The target is a Rap1a/Tai family immunity protein from Proteus, possibly a single domain of it: MKKIIFLILLTISPSAFSSAYTAGEIKRFAIASNKAYTKGELSNKELMEASIFQGYVAGIYDSGEGIYYCPPIDATLVTLNKGVIKYILNNRVPDSSSGMSLVVKSLMSAFPCGR

The starting binder is a nanobody, numbered sequentially rather than by an antibody scheme: DVQLVESGGGLVQAGGSLRVSCAASGRTSRINAMGWFRQAPGKEREFVAAISSSGGSTYYADSVKGRFTISRDSAKNTVYLQMNSLKPEDTAVYYCAASTYLFFFPARLRRAYDYWGQGTQVTVSS

This is the structural model for those sequences.
Amino acid sequence: MKKIIFLILLTISPSAFSSAYTAGEIKRFAIASNKAYTKGELSNKELMEASIFQGYVAGIYDSGEGIYYCPPIDATLVTLNKGVIKYILNNRVPDSSSGMSLVVKSLMSAFPCGR
Amino acid sequence: DVQLVESGGGLVQAGGSLRVSCAASGRTSRINAMGWFRQAPGKEREFVAAISSSGGSTYYADSVKGRFTISRDSAKNTVYLQMNSLKPEDTAVYYCAASTYLFFFPARLRRAYDYWGQGTQVTVSS
């Protein structure tokens, strides 16, 4: 029988999503981005982290709009970022998990498709 | 918390010039870019021009390159659109827009702009 198929299945672990950032890194960047929306004073490191967060969310949004998440037509990029920040603040996500999965789940939760 | 007020619209003959301006007020320290969009009757709102808060980056739609110039006051809360060599197809409502997004890209994307003015009419007669 197909022993190779069984071995391939065993070597493809639950963390099969390749991601440029971990969820722990995305949470740190999200904290910096949230500070920009609430307080408006950021260190140079925090500005860089917030900028990375915003670009990362925009890229993941573009890849799945109308497929995985369906924001209103008039929703802005800042509205998308705030949705991800809200999810991060209200949910426990392991730091070692995929940053991409965190953002996708956040956008799906904030902007569900359908009814 | 940010208000945008356009002015300077009006009627102008083809080949003429017009300058529109947009004053921002309120929590303007959060604005990282300002720009102009326009909407002609029966058409979708389209990008015209944008400028970063630092003034270091400017962007233009291909249809206006070489004819329109976007600029900022050194006081940074007002942007101008100088429109030269106007054509009847430039007739539209011109909307000022501002973004609090931390980096200027994507300047052409309507969804990147968080605040909008009420618009000013520009009419170019033949």

All structures and effects on binding described here are computed, not measured.

## Mutant 1

The R111I, D114V mutant is predicted to bind less well than the starting design, our first baseline. Both original CDR3 residues make polar contacts: R111 forms a salt bridge with the target's E65 and hydrogen bonds to its backbone, while D114 hydrogen bonds to target T76. Hydrophobic side chains can do neither job, which may be why no reliable pose emerges.

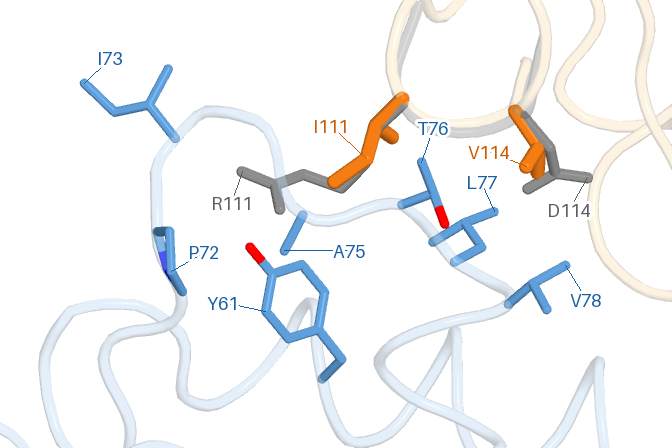
R111I and D114V overlaid on the earlier pose near Y61, T76 and L77, with old side chains gray, new ones orange and target residues blue. Dashes in these pictures mark polar contacts in a single prediction; only those that persist from model to model count as bonds in the text.

## Mutant 2

With T100Q, Y101W, L102I and F103R, all in CDR3, predicted binding improves. Q100 packs against target Y37 and V78, where threonine only grazed V78. W101 keeps tyrosine's packing on target Q54 and L77 but loses its hydrogen bond. I102 adds contacts with target A36 and S51, and position 103 shifts from target G55 to L47. Broader packing may explain the gain, though no single swap can be credited. All four enter the baseline.

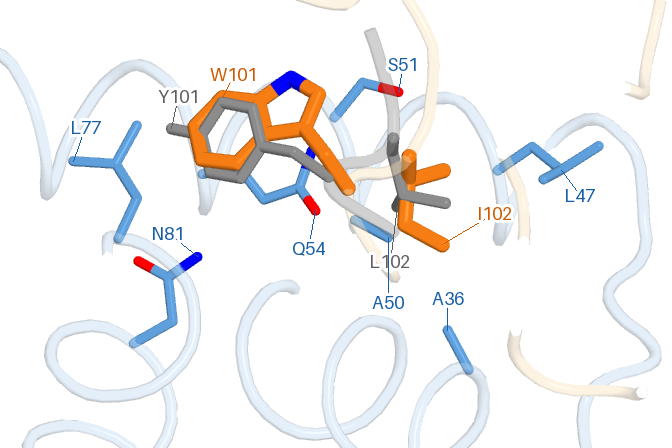
L102I and Y101W beside target A36, S51, Q54 and L77.

## Mutant 3

Combining R27N, I102N, A112W and D114S is a large loss for predicted binding, and leaves the pose uncertain. Binder residues 27 and 112 had little target contact. The likelier culprits are a polar asparagine where I102 packed on target A36, A50 and Q54, and a shorter serine where D114 reached target T76.

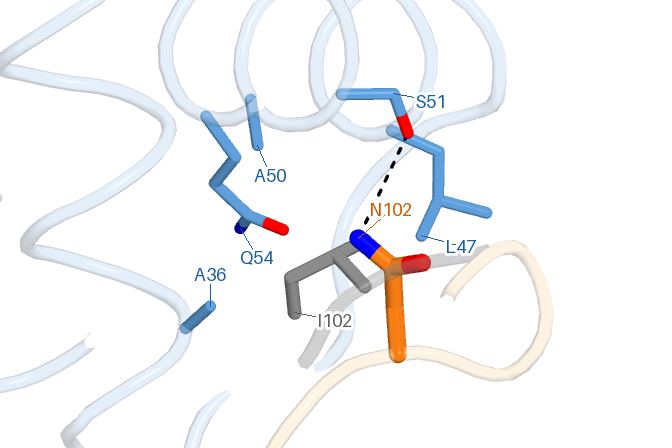
I102N near target A36, A50 and Q54.

## Mutant 4

The R30I, R108K mutant outperforms the baseline in predicted binding, and both swaps are kept. In CDR1, R30 brushed target Y37, and I30 lightly touches A36 and K39 as well. Binder position 108 makes no lasting contact either way. Removing a positive charge near the target's K39 could help, but such faint contacts do not settle the cause.

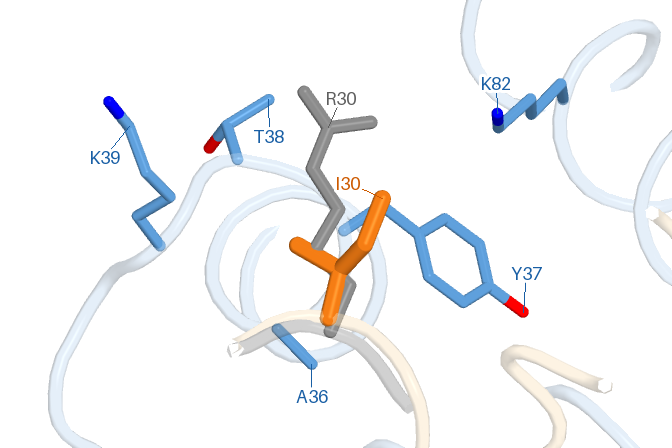
R30I beside target A36, Y37 and K39.

## Mutant 5

With R27Y, W101M, I102V and D114R, predicted binding weakens sharply. No dependable pose shows why, but two swaps shrink side chains that pack around target Q54, and D114R reverses the charge beside target T76. R27 had only skimmed the target.

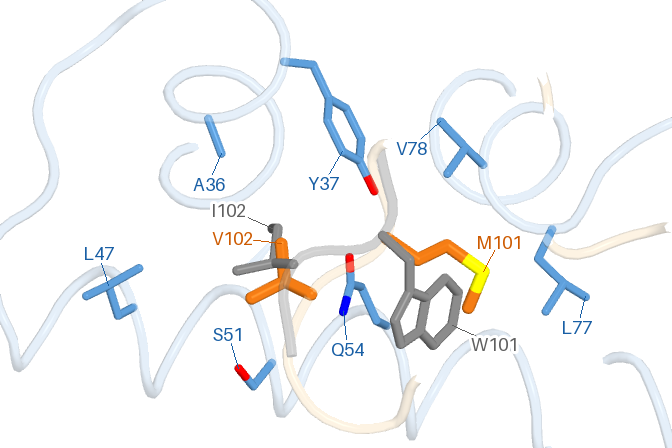
I102V and W101M overlaid on the earlier pose near target A36, Q54 and L77.

## Mutant 6

The set S29G, W101M, R103V and L109M is a major predicted loss. M101 still packs on target Q54 and L77, V103 settles against target S51, and G29 stays peripheral. However, M109 loses leucine's contact with target L77, and the binder's unchanged I102 stops packing on Q54. The swaps may disturb how CDR3 sits as a whole.

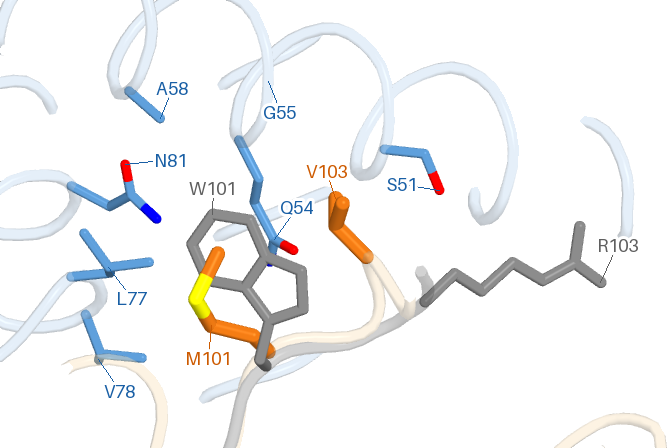
W101M and R103V near target S51, Q54 and L77.

## Mutant 7

The R103L, D114L mutant is expected to fall far short of the baseline, and its placement is uncertain. R103 only grazed target L47, S51 and Q54, so the more obvious cost is D114's hydrogen bond to target T76, which leucine's side chain cannot form.

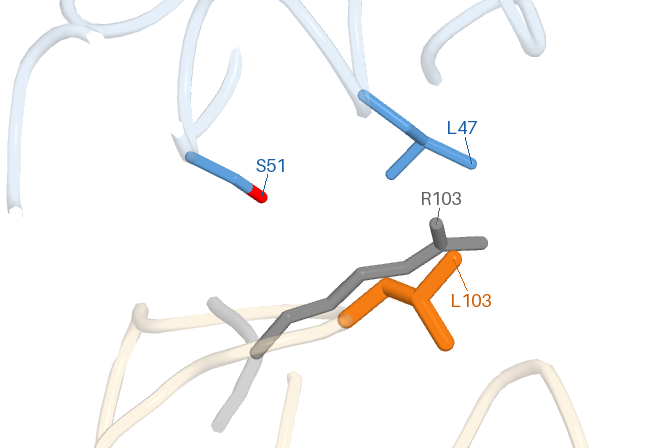
R103L beside target L47 and S51.

## Mutant 8

With Q100T, W101L, I102F and R111F, modelled binding drops steeply and no convincing pose remains. In the baseline, Q100 hydrogen bonds to target K82 and R111 pairs with target E65. Threonine probably lacks the reach, phenylalanine lacks the charge, and the side chains packing on target Q54 are reshaped too.

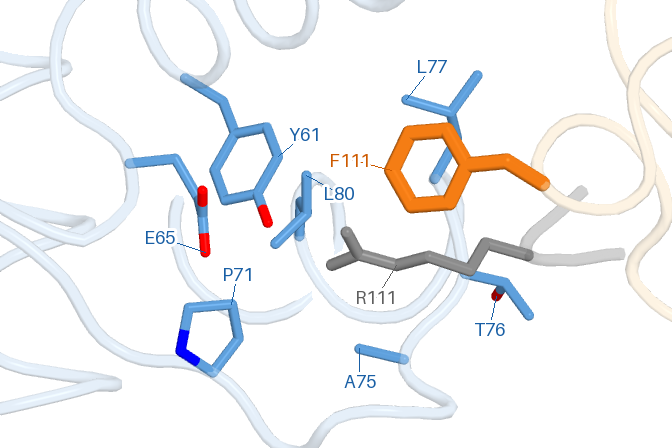
R111F near target Y61, E65 and L77.

## Mutant 9

R27Q with D114N is a large loss for predicted binding. Q27 and Q100 gain hydrogen bonds to the target backbone at T38 and Y37, respectively. But N114 merely packs on target T76 and V78, losing aspartate's hydrogen bond, and the binder's R111 loses its salt bridge to target E65. The new bonds apparently do not compensate.

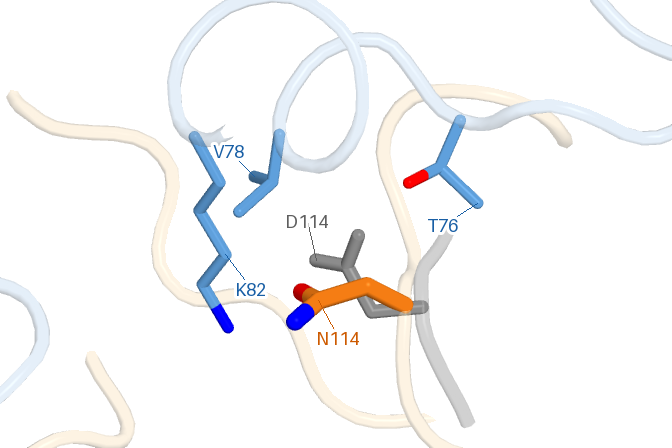
D114N beside target T76, V78 and K82.

## Mutant 10

The W101Y, P106K mutant is predicted to bind far more weakly than the baseline. Local contacts hardly change: Y101 still packs on target Q54 and L77, and K106, like proline, just brushes L77. Yet R111's salt bridge to target E65 disappears, perhaps because a smaller ring or the loss of a rigid proline shifts CDR3.

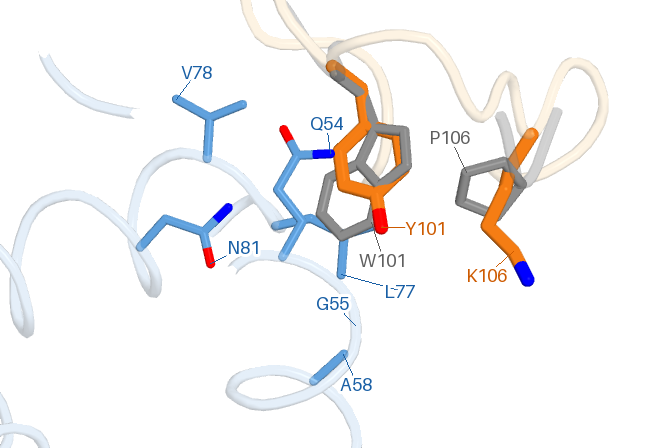
W101Y and P106K near target Q54, L77 and V78.

## Mutant 11

With I30P and Y113V, predicted binding weakens greatly and the pose becomes unreliable. I30 only skimmed target residues A36, Y37 and K39, and Y113 target T76, so contacts explain little. Proline's backbone restriction or the missing aromatic ring might alter loop shape.

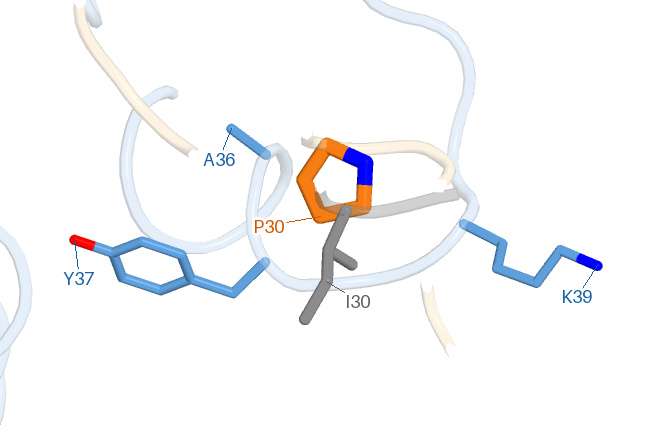
I30P near target A36, Y37 and K39.

## Mutant 12

R103K with Y113D is a heavy predicted loss, with no trustworthy pose. Both original residues touched the target only lightly, and lysine preserves the charge. Since the previous mutant also replaced Y113, this tyrosine may support CDR3, though neither mutant isolates it.

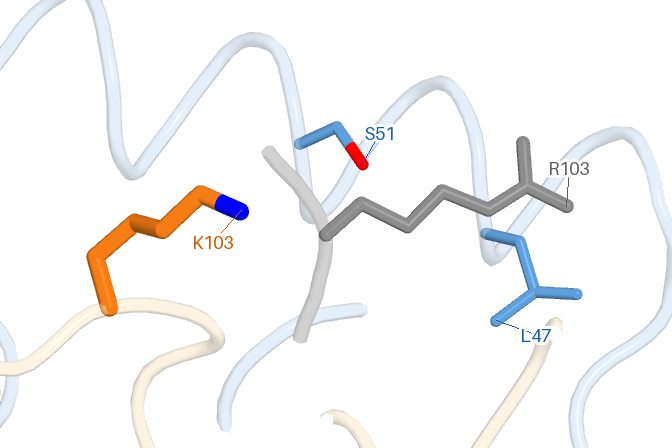
R103K overlaid on the earlier pose beside target L47 and S51.

## Mutant 13

The W101S, R111M mutant falls far below the baseline in computed binding and cannot be placed reliably. Serine offers little to replace tryptophan's packing on target Q54 and L77. Methionine is long like arginine, but cannot form a salt bridge with target E65.

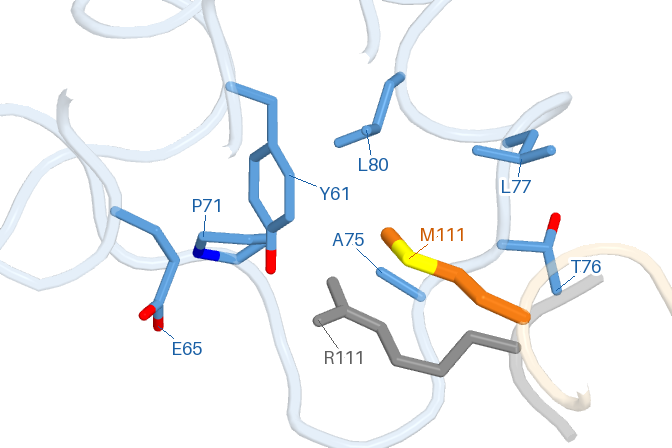
R111M near target Y61, E65 and L77.

## Mutant 14

With R27Q and P106V, predicted binding falls sharply. Q27 again hydrogen bonds to the backbone of target T38, while V106 loses proline's slight contact with target L77. R111's salt bridge to target E65 is lost once more. Each swap here alters a position changed in an earlier mutant that lost this bridge, so either could be responsible.

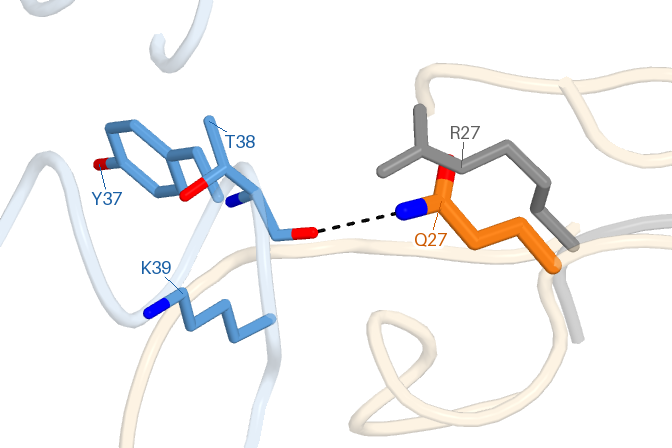
R27Q beside target Y37, T38 and K39.

## Mutant 15

S29A with Q100N is a large loss for modelled binding. A29 grazes target K39 as serine did. N100 keeps the packing on target Y37 and V78 but loses the hydrogen bond to K82. Asparagine is one carbon shorter than glutamine, which suggests that reach matters here.

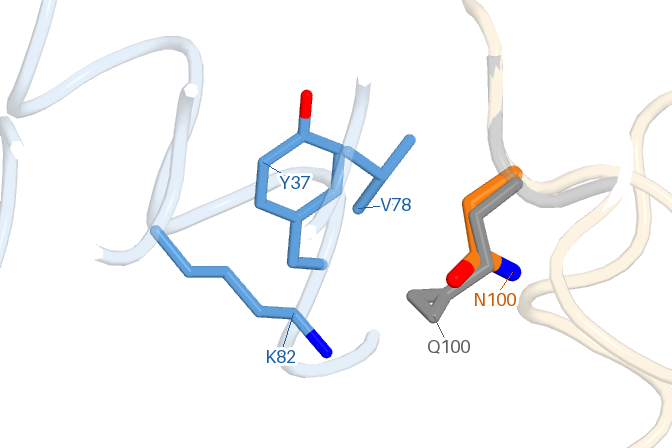
Q100N among target Y37, V78 and K82.

## Mutant 16

The S29I, Q100I mutant is predicted to underperform the baseline by a wide margin, and its pose is uncertain. Isoleucine cannot reproduce Q100's hydrogen bond to target K82. It also adds hydrophobic bulk where the binder's S29 lay near the target's charged K39.

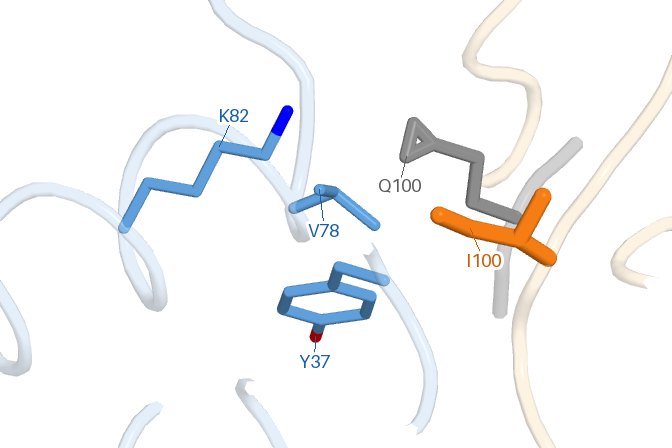
Q100I near target Y37, V78 and K82.

## Mutant 17

With I102S and D114G, expected binding weakens severely, and no stable placement emerges. Serine probably cannot match isoleucine's packing on target A36, Y37 and Q54, while glycine removes the side chain that bonded to target T76.

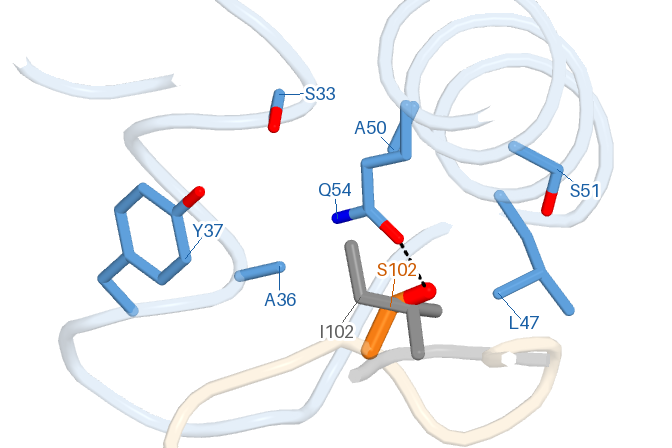
I102S near target A36, Y37 and Q54.

## Mutant 18

S29N with N32Y is a gain for predicted binding, and both CDR1 swaps are kept. S29 only brushed target K39, whereas N29 hydrogen bonds to its backbone. N32 had no steady contact, whereas Y32 packs on target A36 and bonds to its backbone. Q100 also gains a bond to the backbone of target Y37. The longer polar side chains seem to give the binder a second foothold.

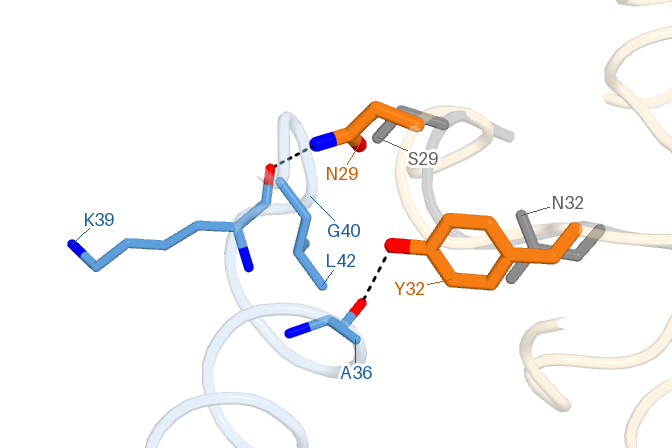
N32Y and S29N beside target A36, K39 and G40.

## The resulting design

The best design overall is mutant 18: DVQLVESGGGLVQAGGSLRVSCAASGRTNIIYAMGWFRQAPGKEREFVAAISSSGGSTYYADSVKGRFTISRDSAKNTVYLQMNSLKPEDTAVYYCAASQWIRFFPAKLRRAYDYWGQGTQVTVSS

It carries S29N, R30I, N32Y, T100Q, Y101W, L102I, F103R and R108K. It is predicted to bind far better than the starting design, and its interface is modelled with confidence.

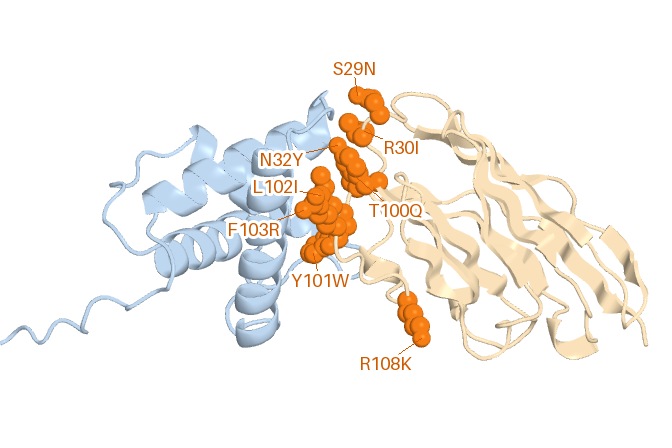
The final complex, with the target pale blue, the binder pale orange and side chains that differ from the start as orange spheres.

## What this target wants

The predictions favor a CDR3 that combines packing with well-placed polar groups. Binder position 100 suits glutamine, long enough to reach target K82 while lying against Y37 and V78. A large aromatic at 101 and isoleucine at 102 cover target Q54, L77 and A36, with L109 adding packing on L77 and R103 on L47. Arginine at 111 pairs with the target's acidic D62 and E65, and aspartate at 114 hydrogen bonds to target T76.

In CDR1, the predictions favor side chains that can hydrogen bond to the target backbone from A36 to K39, as R27, N29 and Y32 do, with a hydrophobic I30 against target Y37 and T38.

They disfavor shrinking binder residues 100 to 102, removing the charges at 111 and 114, and replacing P106 or Y113 despite their sparse contacts. Every mutant combined several swaps, so these preferences are inferences from recurring patterns.